# Mutating a nanobody against the DAC domain of DisA

The target is the DAC domain of the DNA integrity scanning protein DisA from Clostridium botulinum.

Target sequence: DKELMNILKIMAPGTPLREGLENILRAKTGGLLILGDSDQILKLVDGGFKINSEYSPSYVYELAKMDGSIVLSSDLKKILCANAQLIPDSSIPTFETGTRHRTADRVAKQTGAIVIAISQRRNIITVYKGGIKYVLRDS

Starting nanobody, numbered sequentially: QLQLVESGGGLVQAGGSMRLSCAASGSVSSYLMGWHRQAPGKQRELVAAIVGSLTHYDDSVKGRFTISRDNTKNTVYLQMNSLKVEDTAVYYCARPYGGSHPGSQYWGQGTQVTVSS

Folding the sequences together gives this model.
């Protein structure tokens, strides 16, 4: 599947995205990130700081300390906003139990976007896309 | 309930400088803090942000504006140099809510900055 291979490429150890996610994981803050800037995605984003800054692992690490989500541009070069609430359609089913992970699953199903939830408690990174779930371990 | 109070605005000639202050009734040290502005007829836009030791600026103000923070005074500053007429706006300070209210921020009342040619 070409989409799966693309996900694996952008999540590969050493990529700027992977560095940012691992920084967040080490900070023990948790995180919620959505990758993409389509109208369908932006309609689900409520509030937050509309930063539109260059992406960096350090900046995303600091921003993840705020509640809510971080929205990255489709090309992964910009942080569009932080501290944003994601409001997916609550009728979309999910088997996830925590609010962060339930939101991530629903947003990914609703929009087709890659959504990443980081659990400080479980020390894992979970990637959601269109109803598919990938768990990334520290490796 | 956090209170944010902006001050330091006023009338200034183009090319001049001005420093805005945002006094908070509670801590700013662990939070993303932002200065926003709203020009007449325009949407409110982020001008500068600070989180930890990292700063970010809108392209229109890079090199001219500096955001800083004094955690002992719970105060955030915006130093504005080389001011231009297009910097005329009401400037607002904002901090995210803590806890379970993502997307929401506390806002100050704003301070008017008017740059004349």
């Amino acid at each position: 599947d070409k989409e799966l291979m693309n996900i694996l490429k952008i999540m590969a150890p050493g990529t700027p995205l992977r560095e940012g996610l691992e920084n967040i994981l080490r900070a023990k803050t948790g995180g919620l990130l959505i990758l993409g800037d389509s109208d369908q995605i932006l309609k689900l984003v409520d509030g937050g700081f509309k930063i539109n800054s260059e992406y960096s692992p350090s900046y995303v690490y600091e921003l993840a300390k705020m509640d809510g989500s971080i929205v990255l541009s489709s090309d992964l070069k910009k942080i569009l906003c932080a501290n944003a609430q994601l409001i997916p359609d609550s009728s979309i089913p999910t088997f996830e139990t925590g609010t962060r992970h339930r939101t991530a699953d629903r947003v990914a199903k609703q929009t087709g976007a890659i959504v990443i939830a980081i659990s400080q408690r479980r020390n894992i990174i979970t990637v959601y896309k269109g109803g598919i779930k990938y768990v990334l371990r520290d490796s | 309930q956090l209170q944010l109070v902006e001050s330091g605005g006023g009338l200034v000639q183009a090319g001049g400088s001005m420093r805005l202050s945002c006094a908070a009734s509670g801590s700013v040290s662990s939070y993303l803090m932002g200065w926003h502005r709203q020009a007449p007829g325009k949407q409110r836009e982020l001008v500068a942000a600070i989180v930890g030791s990292l700063t970010h600026y809108d392209d229109s103000v890079k090199g001219r504006f500096t955001i800083s923070r004094d955690n002992t005074k719970n105060t955030v500053y915006l130093q504005m140099n080389s001011l231009k007429v297009e910097d005329t706006a009401v400037y607002y300070c904002a901090r995210p809510y803590g806890g379970s209210h993502p997307g929401s921020q506390y806002w100050g009342q704003g301070t008017q900055v008017t740059v004349s040619s």

All structures and binding effects here are computed rather than measured, and may be mistaken.

## Step 1. S30G/V51I/P96A/G98S

Binder V51 rests against target Y59 and E62, and P96 against target F49, M66 and N83. Binder S30 and G98 only graze the target. The variant is predicted to bind about as strongly as the start, which remains the parent sequence.

Binder I51 now reaches target L63, and A96 keeps the proline's partners. The mutations may each be harmless, or their effects may cancel.

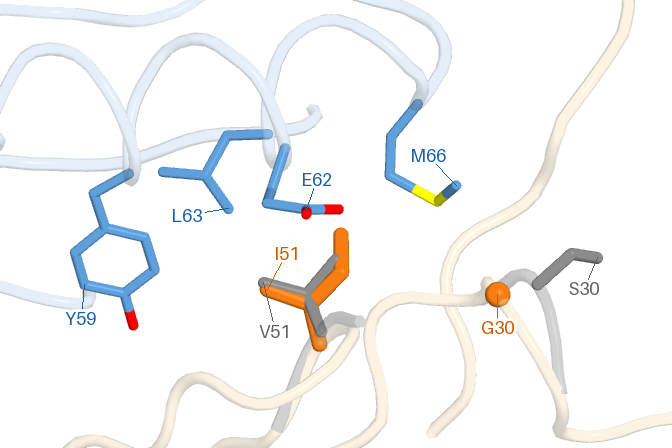
V51I and S30G near target Y59, E62, L63 and M66, with old side chains gray, new ones orange and target residues blue. Dashes in these pictures mark polar contacts in a single prediction; some don't hold up in repeat predictions, and the text doesn't count them.

## Step 2. S30G/V51I/P96S/Q105L

S30G and V51I return, with serine replacing P96 and leucine replacing Q105, which hydrogen-bonds to the backbone of target G48 and touches F49. The set leaves the predicted hold on the target looser.

L105 lies against target G48 and F49 without the hydrogen bond, and S96 retains only M66. A small polar serine may cover this largely hydrophobic patch poorly.

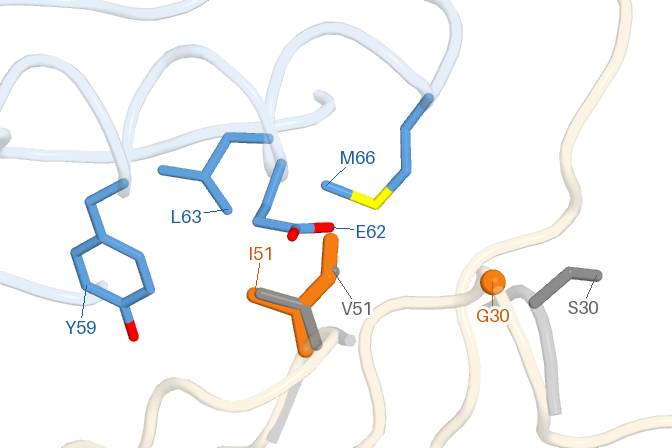
V51I and S30G with target Y59, E62, L63 and M66.

## Step 3. L32I/V51N/G52N/Q105V

L32 in CDR1 sits against target F49, L63 and M66, while binder V51 and G52 face target E62 and Q105 bonds to G48. In the calculations, these mutations appear to compromise binding severely.

Binder N51 hydrogen-bonds to E62, but I32 keeps only M66, V105 lacks the bond to G48, and binder H56 lets go of target I51. The new polar contact apparently cannot repay these losses.

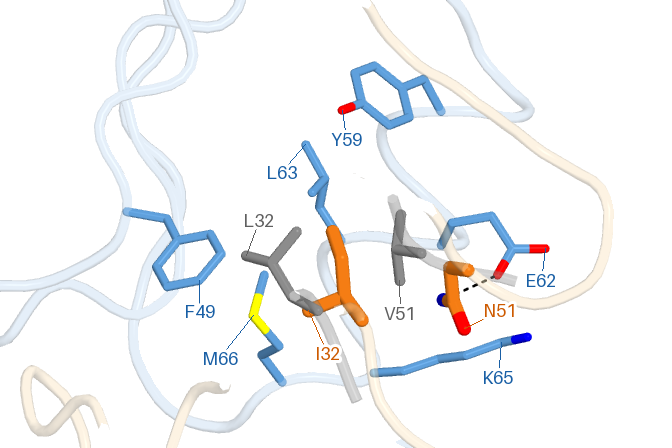
L32I and V51N with target F49, Y59, E62, L63, K65 and M66.

## Step 4. H56L

H56 in CDR2 hydrogen-bonds to the backbone of target I51 and lies against target I51, S53 and Y59. Introduced into the parent sequence, H56L produces a large loss in predicted binding.

Leucine touches only Y59, and binder L32, V51 and L54 also shed contacts. With no polar group and a branched shape, it probably replaces neither the histidine's bond nor its fit.

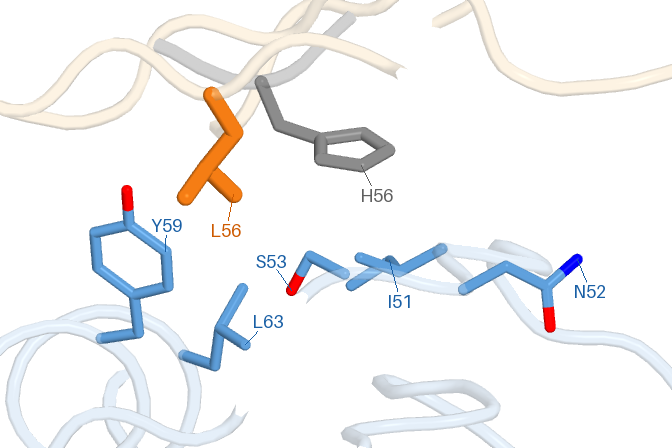
H56L with target I51, N52, S53, Y59 and L63.

## Step 5. Y31M/L32W/G52K/P96L

Binder L32 and P96 share target F49 and M66, while Y31 and G52 skim target M66 and E62, respectively. The variant is expected to bind far less strongly.

The model cannot place it reliably on the target. Larger side chains at 32 and 96 may crowd the patch they share.

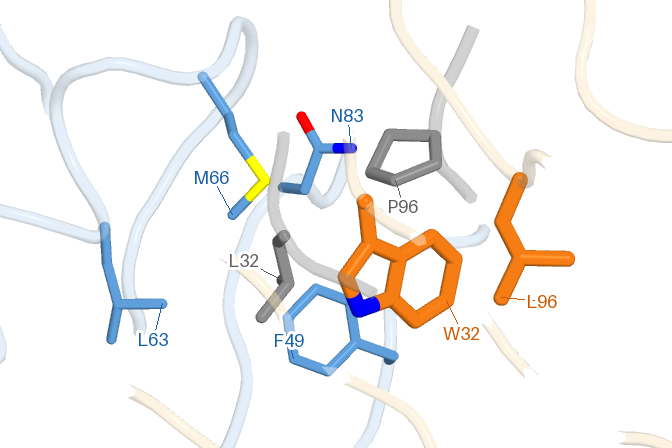
L32W and P96L with target F49, L63, M66 and N83.

## Step 6. V51I/Q105L

Binder V51 meets target helix residues Y59 and E62, and Q105 meets loop residues G48 and F49. This pair of mutations leaves the predicted hold tighter, and the variant becomes the parent sequence.

Binder I51 extends to target L63, and L105 covers G48 and F49. Binder Y31 and L46 also settle onto target M66 and F49, respectively. Added nonpolar contact plausibly outweighs the lost hydrogen bond. Step 2 contains the same pair, so its deficit points to S30G, P96S or both.

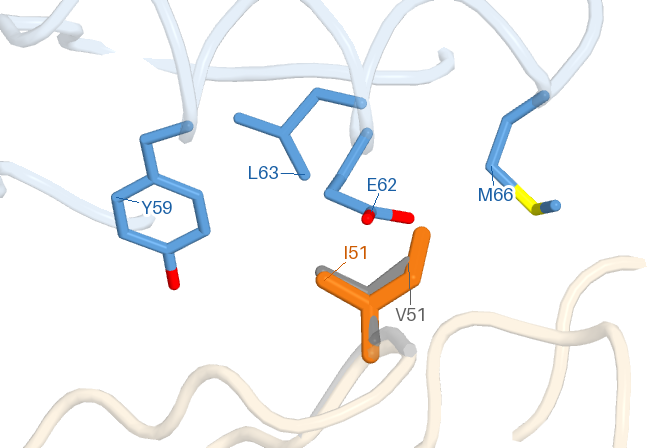
V51I with target Y59, E62, L63 and M66.

## Step 7. P102T/S104A

In CDR3, P102 lies against target D67, G68 and Q85, and S104 brushes target N83. As modelled, the mutations appear to compromise binding.

T102 keeps only Q85, whereas A104 stays as marginal as the serine. Removing the proline ring, which offers both surface and a restrained backbone, is the likelier cause, though it is not tested alone.

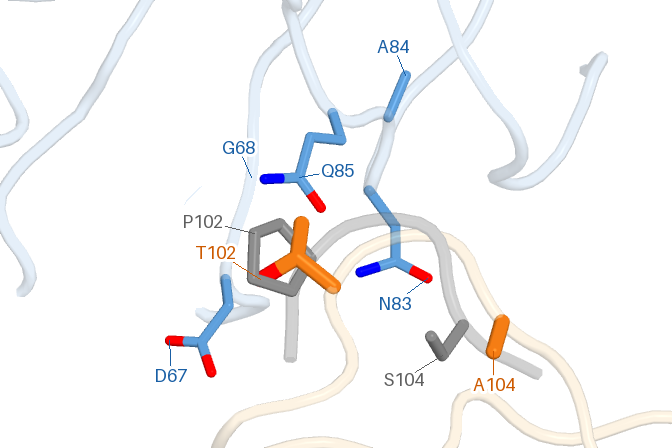
P102T and S104A with target D67, G68, N83, A84 and Q85.

## Step 8. G34M/G103H

Binder G103 makes backbone-to-backbone hydrogen bonds with target G48 and N83, and G34 just reaches target F49. In the parent sequence, replacing both glycines produces a large loss in predicted binding.

No dependable binding geometry emerges. Backbones this close may leave no room for a histidine at 103, although methionine could also crowd F49.

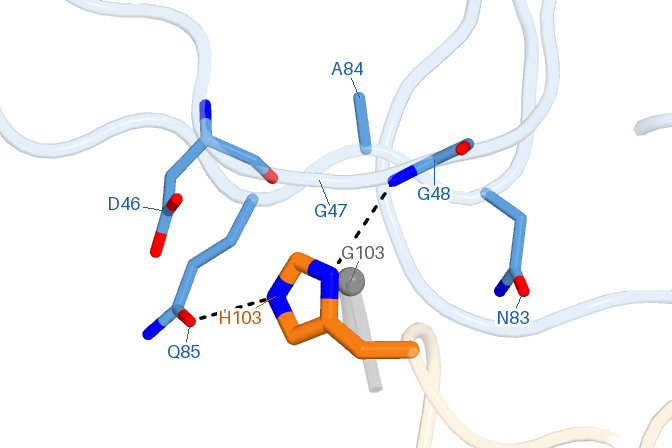
G103H with target D46, G47, G48, N83, A84 and Q85.

## Step 9. A49I/P96L

Binder A49 lightly touches target Y59, and P96 sits among target F49, M66 and N83. The variant is predicted to bind far less strongly.

Its placement is uncertain, as in step 5, which also carries P96L. Leucine may be too bulky there, but A49I adds bulk as well.

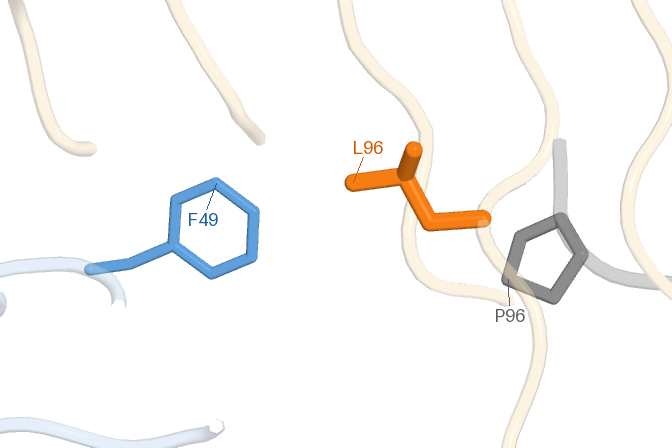
P96L with target F49, the old binder superimposed on the new pose.

## Step 10. L32I/H56M

Binder L32 contacts target F49, L63 and M66, and H56 bonds to the backbone of target I51. The mutations leave the predicted hold slightly looser.

I32 loses L63. M56 gives up the hydrogen bond but still touches target I51, S53 and Y59. Flexible methionine seems to fill the histidine's place better than leucine, which could explain the milder penalty than in step 4.

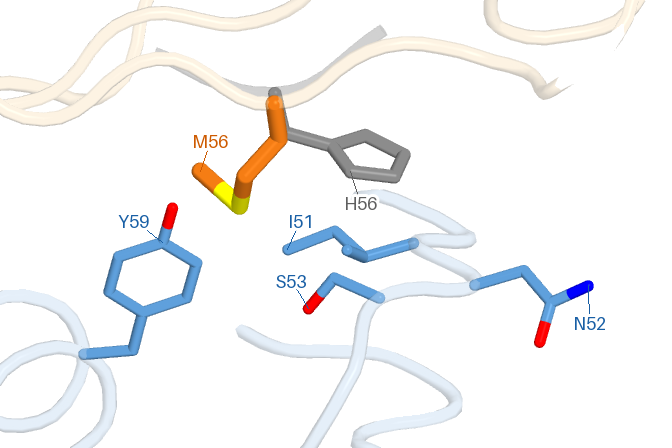
H56M with target I51, N52, S53 and Y59.

## Step 11. I51M/H56Q/P96W/G99Y

Binder I51 lies on the target helix, H56 on target I51, S53 and Y59, and P96 on the F49 patch, while G99 grazes target D67. In the calculations, this set appears to compromise binding severely.

The modelled complex is too uncertain for its contacts to be read. Tryptophan at 96 is a plausible obstruction, but any of the four mutations could contribute.

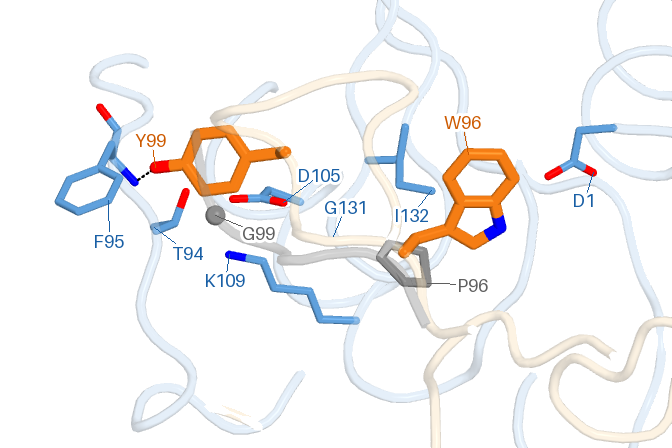
G99Y and P96W with target D1, T94, F95, D105, K109, G131 and I132, the old binder superimposed on the new pose.

## Step 12. S53D/P96S/H101P/S104K

Binder H101 forms a backbone hydrogen bond to target D67, and P96 covers the F49 patch. Binder S104 hardly meets the target, and binder S53 has no stable partner. Together the mutations produce a loss in predicted binding.

S96 again keeps only M66. P101 touches target Q85 but loses the bond to D67, perhaps because proline has no backbone NH. Either change could explain the result.

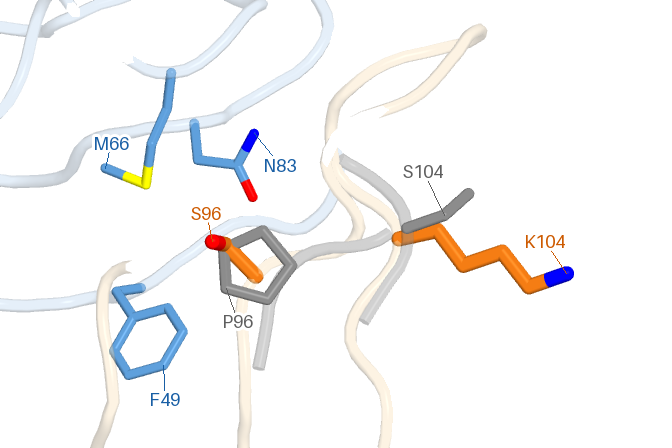
P96S and S104K with target F49, M66 and N83.

## Step 13. P96S/H101R

Here only binder P96, beside target F49, M66 and N83, and H101, bonded to target D67, change. The variant is expected to bind far less strongly.

Both new residues make only faint contact with those partners, and binder Y31, L32 and I51 lose contacts too. A disturbance in CDR3 may thus spread across the interface.

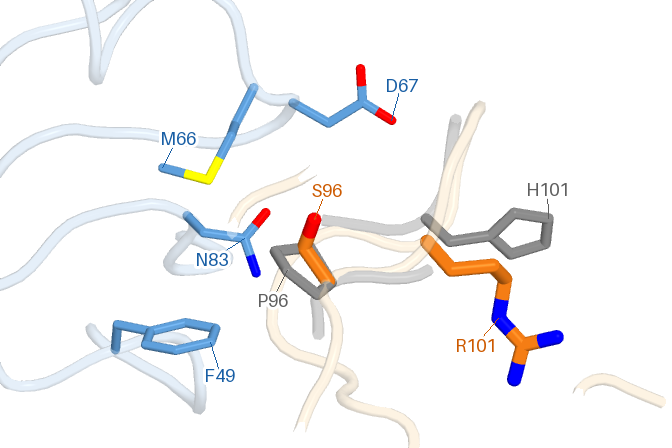
P96S and H101R with target F49, M66, D67 and N83.

## Step 14. G52S

G52 in CDR2 scarcely reaches target E62. G52S leaves the predicted hold slightly tighter and joins the parent sequence.

Serine now rests against E62, with no contacts gained or lost elsewhere. A small hydroxyl-bearing side chain probably suits the space beside this carboxylate.

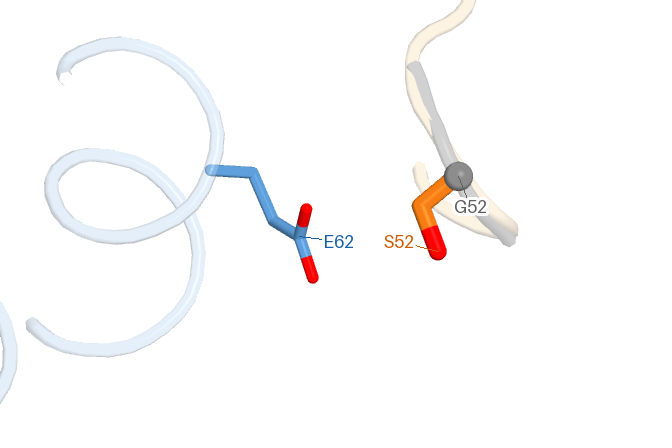
G52S with target E62.

## Step 15. S30G/I51V/H56N/P96N

Binder I51 now spans target Y59, E62, L63 and M66, H56 bonds to target I51, P96 covers the F49 patch, and S30 grazes M66. As modelled, the set appears to be about neutral for binding, and it is not retained.

N56 preserves the backbone hydrogen bond and the Y59 contact. Binder V51 loses L63 and M66, and N96 touches its partners only lightly, though binder A94 gains target F49. These contacts do not readily explain why so little changes.

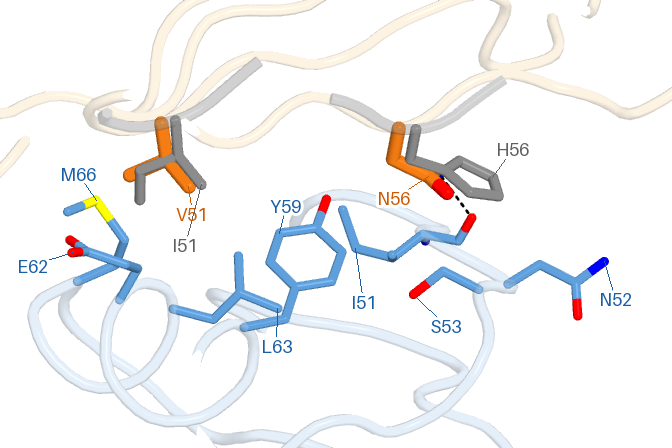
Binder I51V and H56N with target I51, S53, Y59, E62, L63 and M66.

## Step 16. P96N

Binder P96, against target F49, M66 and N83, is now mutated alone. Introduced into the parent sequence, P96N produces a large loss in predicted binding.

N96 keeps only M66, and binder Y31, L32 and I51 lose contacts. Proline probably supports the surrounding fit in this background. Something among the other mutations of step 15 evidently offsets its removal.

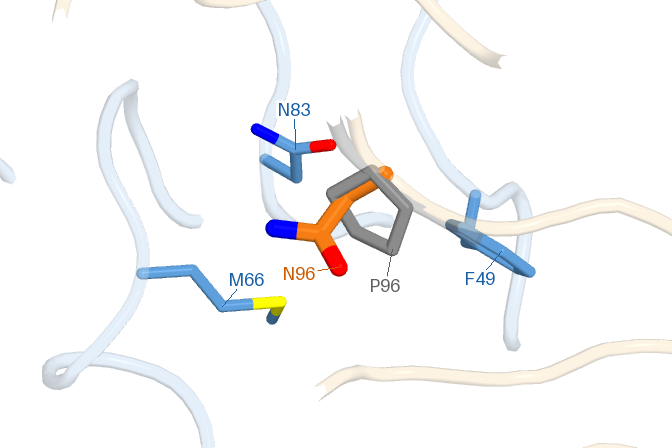
P96N with target F49, M66 and N83.

## Step 17. L54V/H56N/P96N/S104K

Binder L54 lies against target S58, Y59 and E62, and S104 brushes N83. Their mutations accompany the two asparagines of step 15. The variant is predicted to bind slightly more strongly and becomes the parent sequence.

V54 keeps Y59 and E62, N56 keeps the bond to target I51, N96 contacts both F49 and M66, and K104 remains marginal. No added contact explains the gain. Both variants that tolerate P96N carry H56N, suggesting that the positions are coupled.

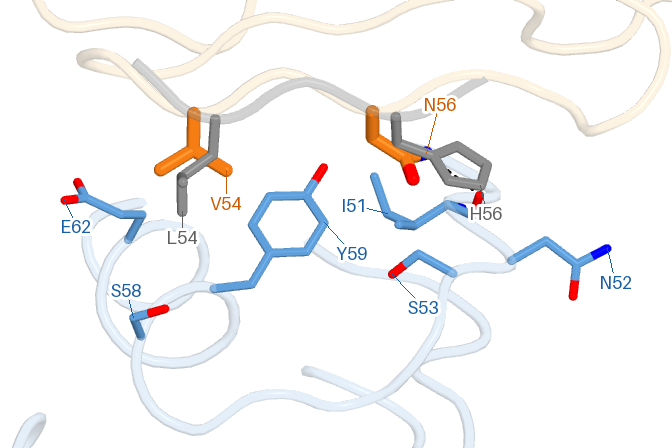
H56N and L54V with target I51, N52, S53, S58, Y59 and E62.

## Step 18. S30G/S53D/V54L/N56H

Binder V54, on target Y59 and E62, and N56, bonded to target I51, revert to their starting residues. Binder S30 and S53 have no lasting contacts. The mutations leave the predicted hold looser.

L54 and H56 recover their earlier partners, but N96 loses target F49, and the bond to target D67 passes from binder H101 to S100. This fits the idea that N96 fares better alongside N56, without isolating that effect.

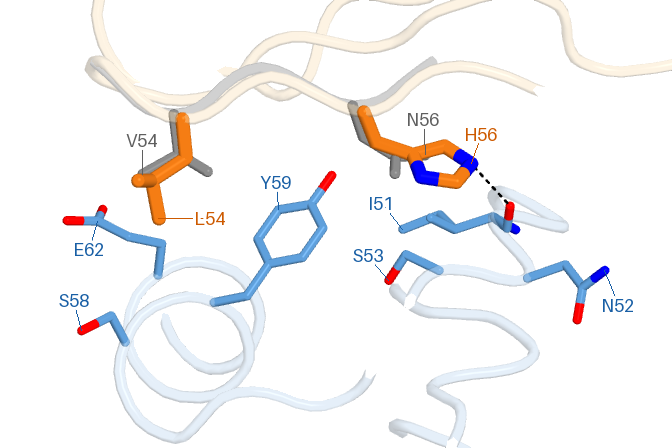
N56H and V54L with target I51, N52, S53, S58, Y59 and E62.

## What the target favors

The best design is that of step 17, which carries V51I/G52S/L54V/H56N/P96N/S104K/Q105L. It is predicted to bind far more strongly than the start, with a confidently modelled interface.

Final sequence: QLQLVESGGGLVQAGGSMRLSCAASGSVSSYLMGWHRQAPGKQRELVAAIISSVTNYDDSVKGRFTISRDNTKNTVYLQMNSLKVEDTAVYYCARNYGGSHPGKLYWGQGTQVTVSS

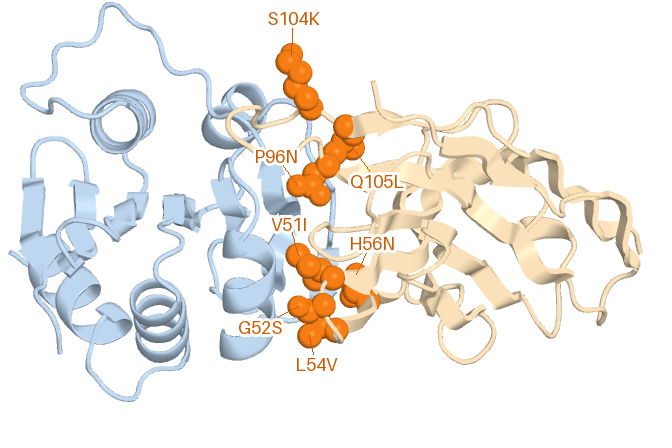
The final complex, with the target pale blue, the binder pale orange and side chains that differ from the start as orange spheres.

The predictions favor moderately sized nonpolar side chains over target F49, L63 and M66, supplied by binder L32, I51 and L105. Framework H36 and L46 add contacts with target F49 and I51, respectively. Along the target helix, the models favor a small polar residue at binder 52, where serine hydrogen-bonds to E62 in the final complex, and accept valine or leucine at 54.

Binder position 56 does best with a side chain that bonds to the backbone of target I51, and the choice appears linked to position 96. Histidine works with P96, whereas N96 is tolerated only in variants with N56. Further along CDR3, the predictions favor keeping H101, P102 and G103, which engage target G48, D67, N83 and Q85.

They disfavor leucine at 56 and P96N alone. Serine, leucine or tryptophan at 96 and large replacements for G34 and G103 also look best avoided, although that evidence comes only from combined mutations.